# Designing a minibinder for a DUF4440 domain-containing protein

The target is a DUF4440 domain-containing protein from Enterobacterales.

Target sequence: MNFNTDSIIESIKSLHDEIETVFTQYPLSVDAITKIENLLSQEFSMVGISGKAVSYDDVIAMFRQNAGKRRGLKIQTSDYKIIYQSDCLALVRYQEIHSENKKILMRESVVLLRRNSHDECWQWHYLHETPIVNN

Starting binder sequence: MLSREQFLELVDAMEAEGRLTPLAARYFRAKMAEAETPEEREDVMETLFNTNGEAYKEYARLILAR

Predicted starting complex, target first:
């Protein structure tokens, strides 16, 4: 069975590219927020680096409130490890580097992706972020 | 200010001692390789200093003394 690993990784890269656009580029941030709305399921939730659970609506509101306000932000993702995949589900661990204001911050992230069939785009169902603490 | 070669030696040493994660070390090597101007190189060095503070500064000083 072919699970299309490339589309899974492309979904992760694409979402983070749109997030970077939201924070860095006004008025392109408006279109980027719309693309993110289409990539997240309406049941999406996450736990960010603070340990607080946030809903779909909270995340979209945060993007709208902060659009264009972090012009120096760059986001890179790497080191993808598919923990589980089927035609309709993918659980992926990966790393993020956020650079801004001459400093980097790193995260270990886990995403649950789902779709209704192998012909459809992946939607983000759950995201869990753990900070990688520098020594 | 460190030379490019001294900076890369520092990154390698910090990673080997566990003071810089492999992810961070890979990032700084790539950014130094991409830097084309003195200002860009200085920005990479400052980013490392801001990311891994006083222990790094002391270690960099020791490398320069050799």
């Amino acid at each position: 069975m072919n699970f299309n690993t490339d589309s899974i990784i492309e979904s992760i890269k694409s979402l983070h590219d749109e997030i970077e656009t939201v924070f860095t580029q006004y008025p392109l941030s408006v279109d980027a927020i719309t693309k993110i709305e289409n990539l997240l399921s309406q049941e999406f939730s996450m736990v960010g680096i603070s340990g607080k659970a946030v809903s779909y609506d909270d995340v979209i509101a945060m993007f709208r409130q902060n659009a264009g306000k972090r012009r120096g932000l760059k986001i890179q993702t790497s080191d993808y490890k598919i923990i589980y995949q089927s035609d309709c589900l993918a659980l992926v661990r990966y790393q993020e580097i956020h650079s801004e204001n001459k400093k980097i911050l790193m995260r270990e992230s886990v995403v649950l992706l789902r779709r209704n069939s192998h012909d459809e785009c992946w939607q983000w169902h759950y995201l869990h972020e753990t900070p990688i603490v520098n020594n | 200010m460190l030379s490019r070669e001294q900076f890369l030696e520092l990154v390698d040493a910090m990673e080997a001692e566990g003071r810089l994660t492999p992810l961070a070390a890979r990032y700084f090597r790539a950014k130094m390789a991409e830097a084309e101007t003195p200002e860009e190189r200085e920005d990479v060095m400052e980013t490392l200093f801001n990311t891994n503070g006083e222990a790094y500064k002391e270690y960099a000083r020791l490398i320069l003394a050799r």

Every structure and every shift in binding described here is a computed prediction, not a measurement.

## 1. A24->L

Is the A24->L variant predicted to outperform the starting design, our first reference, at binding? No, it underperforms.

On binder helix 2, A24 rests against target M106. Leucine keeps that contact and also reaches target I104 and N134. Around it, binder F28 loses its contact with I104, while binder T47 gains one. The larger side chain may crowd a patch that alanine already fits, so A24 stays.

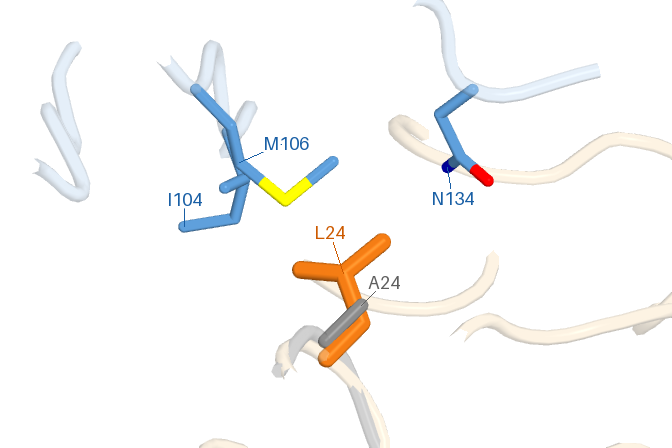
A24->L beside target I104, M106 and N134, with the old side chain in gray, the new one in orange and target residues in blue. These views use one predicted model apiece and draw its polar contacts as dashes; the text goes by what most predictions agree on, which may be fewer bonds.

## 2. N52->G

Does N52->G reduce predicted binding to the target? No, it increases it.

Binder N52, in a loop, only grazes target N135, and glycine makes no lasting contact at all. The contacts do not explain the gain, though glycine's flexible backbone might help the loop settle. This variant becomes the reference.

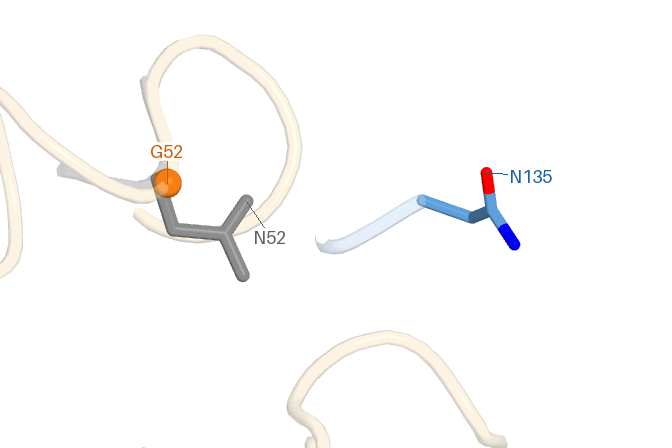
N52->G beside target N135.

## 3. T21->V and L23->Q

Is the variant with T21->V and L23->Q expected to be a poorer binder than the reference? Yes, a poorer one.

Binder loop residue 21 keeps its backbone hydrogen bond to target N134, but its packing moves from target I132 to N134. On helix 2, binder L23 lies against target Q95, I97 and M106, whereas glutamine touches Q95 and I132. Binder K31 also gains a hydrogen bond to target Q76.

Losing leucine's hydrophobic contacts is a plausible cost, although this pair cannot separate the two changes. Neither is kept from this variant.

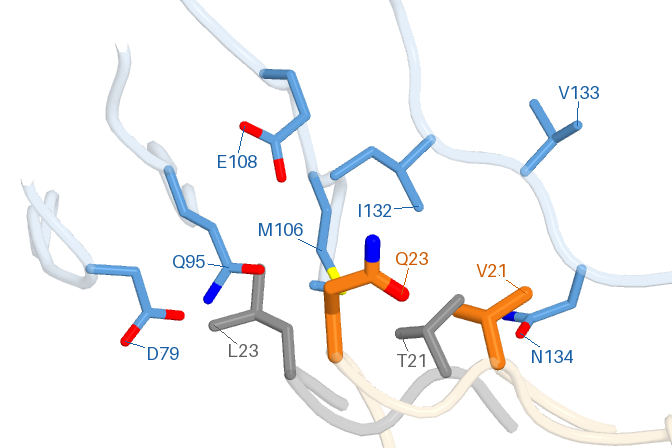
T21->V and L23->Q among target residues including Q95, M106, I132 and N134.

## 4. Y27->H and T47->E

Compare the variant carrying Y27->H and T47->E with the reference: which is predicted to bind more tightly? The reference, by a wide margin.

In the reference, binder Y27 on helix 2 covers target I97 and I104, and binder T47 on helix 3 meets target K102 and K103. The variant cannot be placed reliably on the target, so its contacts are unknown. Histidine offers less hydrophobic surface than tyrosine, and glutamate is longer than threonine and charged. Either could be responsible, and both are dropped.

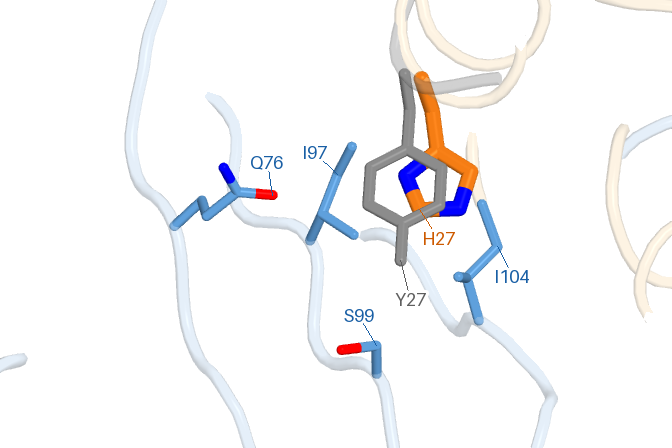
Y27->H, laid onto the reference's pose, beside target Q76, I97, S99 and I104.

## 5. L20->H

Briefly, what does L20->H do to modelled binding? It impairs it.

At this binder loop position, leucine and histidine both just brush target N134. Neighbouring binder R19 even gains a hydrogen bond between its backbone and that of target N135. These contacts leave the loss unexplained, and the reference keeps L20.

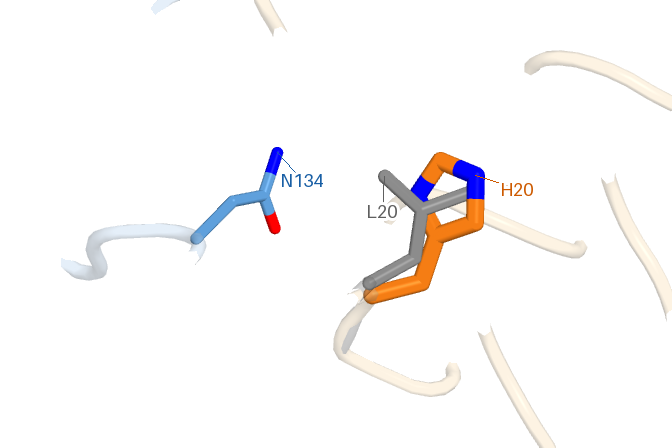
L20->H beside target N134.

## 6. T47->Q

Would the T47->Q variant bind the target more weakly than the reference, or more strongly? More weakly, the prediction suggests.

Glutamine retains binder T47's contacts with target K102 and K103, reaches target I104 and forms a hydrogen bond to target S99. Binder N50 also comes to rest against K103. Extra contacts need not mean a better fit: compact, branched threonine may suit this spot better than a long, flexible side chain. T47 stays.

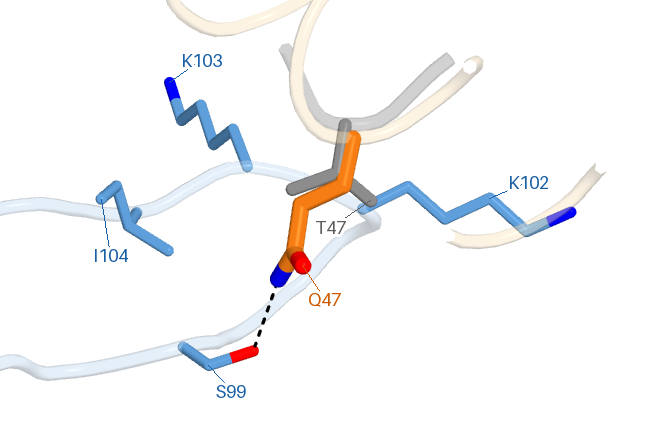
T47->Q beside target S99, K102, K103 and I104.

## 7. T47->Y and T51->L

Does the variant with T47->Y and T51->L outperform the reference in predicted binding? No, it falls far short.

Both threonines sit on binder helix 3. T47 lies against target K102 and K103, while T51 touches target I104 and forms a hydrogen bond to its backbone. No dependable arrangement of the complex emerges for the variant. Tyrosine may be too bulky, and leucine has no hydroxyl to offer the target's backbone, but their effects cannot be told apart. Both threonines remain.

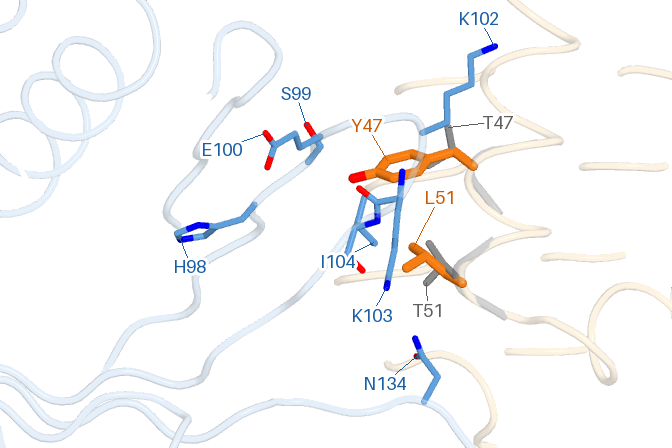
T47->Y and T51->L, laid onto the reference's pose, near target residues including S99, K102, K103 and I104.

## 8. E17->D and T21->V

Do E17->D and T21->V together reduce computed binding? No, they increase it.

Binder position 17, on helix 1, has no persistent target contact with either side chain. At binder position 21, valine preserves threonine's contact with target I132 and the backbone hydrogen bond to target N134, and it adds packing against target M106 and N134.

Valine has threonine's shape with a methyl in place of the hydroxyl, which plausibly suits methionine and isoleucine neighbours. That would point to L23->Q as the trouble in variant 3, but T21->V is not tested alone, and D17 may contribute. Both changes enter the reference.

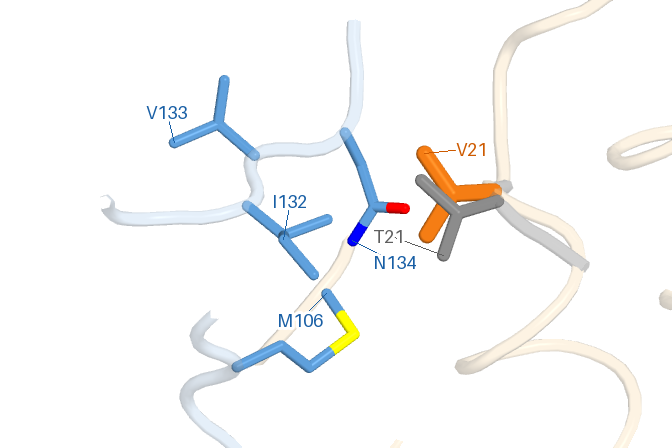
T21->V beside target M106, I132, V133 and N134.

## 9. L23->R

Is the L23->R variant a poorer binder than the reference? Yes, it is predicted to be far poorer.

At binder position 23, arginine keeps leucine's contacts with target Q95 and I97 but loses target M106. It adds hydrogen bonds to target Q76 and S78 and a salt bridge to target D79. Those bonds apparently do not repay the cost of putting a charge where leucine supplies hydrophobic packing. Glutamine here also loses M106, which fits that reading. L23 stays.

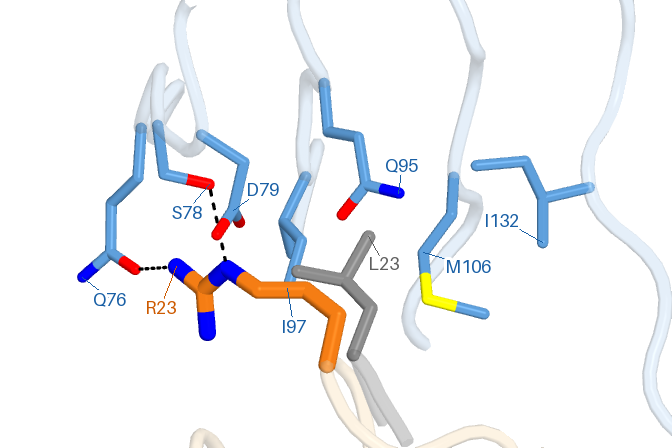
L23->R among target residues including Q76, S78, D79, Q95, I97 and M106.

## 10. A33->G

Between the A33->G variant and the reference, which is expected to bind more tightly? Neither; they look equivalent.

Position 33 lies on binder helix 2, and neither alanine nor glycine holds a contact with the target. Glycine can destabilize a helix, but no cost shows in this comparison. The reference keeps A33.

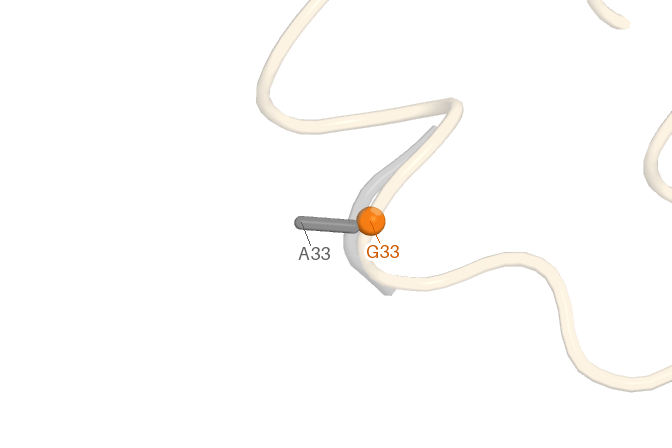
A33->G, with no target residue near enough to be drawn.

## 11. F49->Y and G52->N

In short, what do F49->Y and G52->N do to predicted binding? They improve it.

On binder helix 3, neither F49 nor Y49 stays in touch with the target. Restoring asparagine at binder position 52 adds only glancing contacts with target N134 and N135, so the contacts offer little explanation.

Since removing that asparagine helps in variant 2, it is tempting to credit tyrosine. However, the binder has since changed at positions 17 and 21, and F49->Y is not isolated. The pair is carried forward in the new reference.

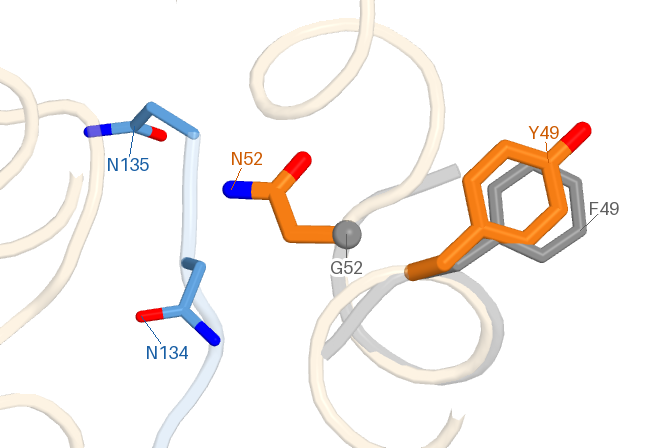
F49->Y and G52->N, shown with target N134 and N135.

## 12. N52->Y

Would N52->Y make modelled binding weaker or stronger than the reference's? Weaker, most likely.

Where binder N52 skims target N134 and N135, tyrosine presses against N134 and forms a hydrogen bond to it. Meanwhile, binder R19 loses its hydrogen bond to the backbone of N135. The large ring may disturb how the target's tail lies against the binder, trading one interaction for another. N52 stays.

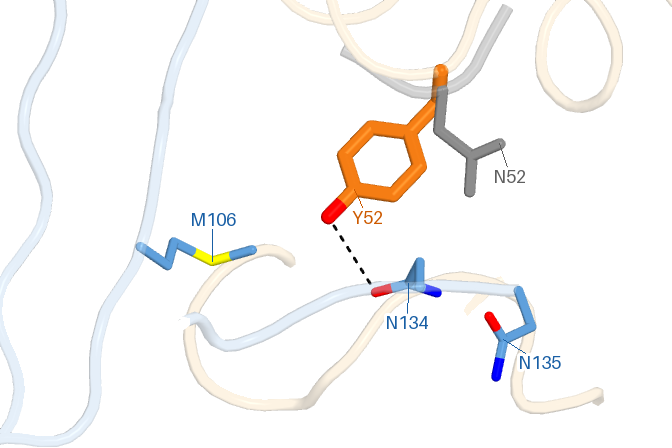
N52->Y beside target M106, N134 and N135.

## 13. Y27->T

Is the Y27->T variant expected to outperform the reference at binding? No, it underperforms badly.

Binder Y27 spans target Q76, I97 and I104, all in strands, whereas threonine reaches only I97. A broad aromatic ring probably covers this surface in a way that a short side chain cannot. This also fits the poor showing of the variant containing the smaller, more polar H27. Y27 is retained.

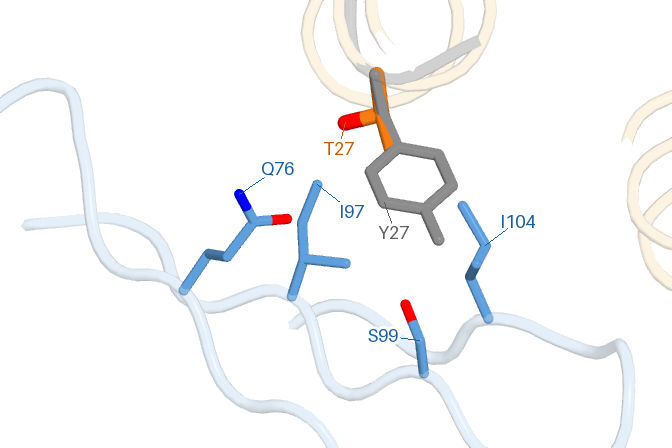
Y27->T beside target Q76, I97, S99 and I104.

## 14. R19->T and T51->M

Do R19->T and T51->M reduce predicted binding to the target? Yes, sharply.

In the reference, both binder residues form hydrogen bonds to the target's backbone: loop residue R19 to N135, and T51 to I104, which it also touches. The variant's position on the target is too uncertain to read contacts from. Threonine lacks arginine's reach and methionine lacks threonine's hydroxyl, so either bond, or both, may be lost. Neither change is kept.

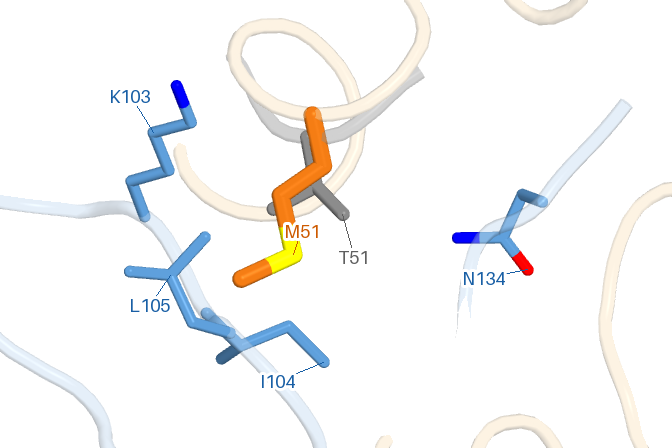
T51->M, laid onto the reference's pose, beside target K103, I104, L105 and N134.

## 15. T47->D

Is the T47->D variant predicted to be a poorer binder than the reference? Yes, much poorer.

Binder T47 touches both target K102 and K103. Aspartate keeps only K102 and forms no salt bridge with either lysine, so a nearby opposite charge is no guarantee of a partner. Taken with the glutamine result, this suggests that the site favors threonine's small, branched shape and its methyl group. T47 stays.

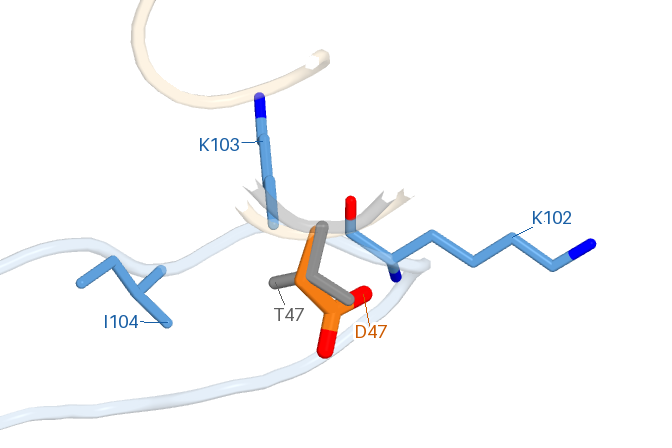
T47->D beside target K102, K103 and I104.

## 16. F28->W and T51->I

Set the variant with F28->W and T51->I beside the reference: which is computed to bind more tightly? The reference, by far.

Binder F28 on helix 2 and T51 on helix 3 both lean on target I104, and T51 also bonds to its backbone. The variant yields no trustworthy model of the complex. Tryptophan may crowd I104, and isoleucine cannot make a side-chain hydrogen bond. Every variant that replaces T51 fares very poorly, but each carries a second change, so the case for its hydroxyl remains an inference. Both changes are dropped.

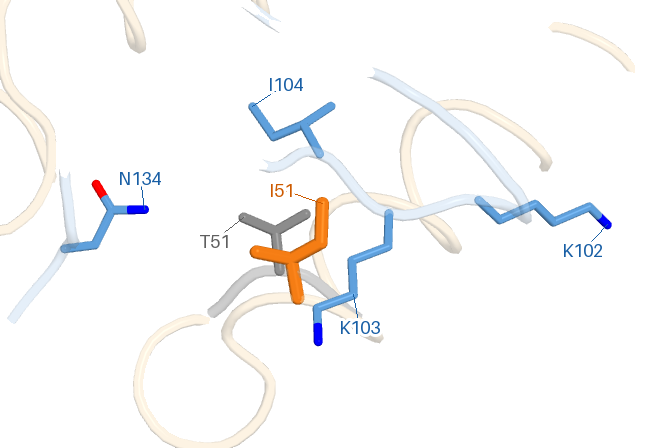
T51->I, laid onto the reference's pose, beside target K102, K103, I104 and N134.

## The best design and what the target wants

The best design overall is variant 11: MLSREQFLELVDAMEADGRLVPLAARYFRAKMAEAETPEEREDVMETLYNTNGEAYKEYARLILAR

It differs from the start by E17->D, T21->V and F49->Y, with position 52 back at asparagine. It is predicted to bind far better than the starting design, and its interface is modelled with confidence.

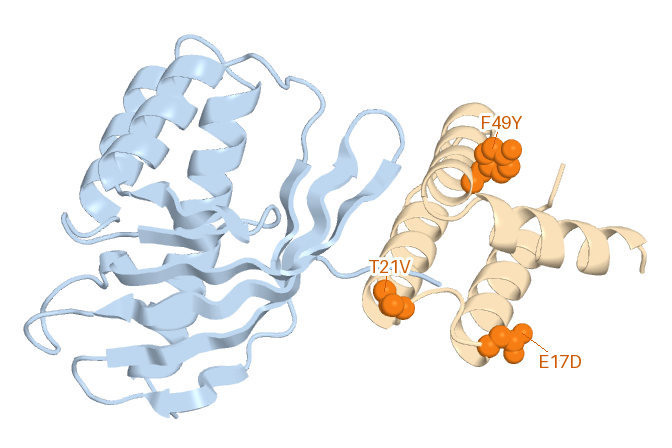
The whole final complex, with the target in pale blue, the binder in pale orange and the side chains that differ from the start as orange spheres.

The predictions favor a binder that covers the target's strand residues I97, I104 and M106 with well-sized hydrophobic side chains. On binder helix 2, that means leucine at 23, a small alanine at 24 and a broad tyrosine at 27, with F28 also meeting I104. In the preceding loop, binder V21 extends this patch to target I132 while its backbone bonds to target N134.

On binder helix 3, the predictions favor compact threonines at 47 and 51, the first against target K102 and K103 and the second bonded to the backbone of target I104. Polar contacts surround this core, though none is tested by a single change of its own. Binder R26 pairs with target D79, binder D43 and E46 pair with target K102, and binder N50 and R19 bond to the backbones of target K102 and N135, respectively. Binder D17 and Y49 come with improved variants but make no lasting target contact.

The predictions argue against polar or charged replacements at binder position 23, extra bulk at 24 or 52, histidine at 20, a smaller side chain at 27 and a longer or acidic one at 47. Less certainly, they argue against losing the hydroxyl at 51. They favor preserving a close fit over adding bonds, since several variants gain hydrogen bonds and still fare worse.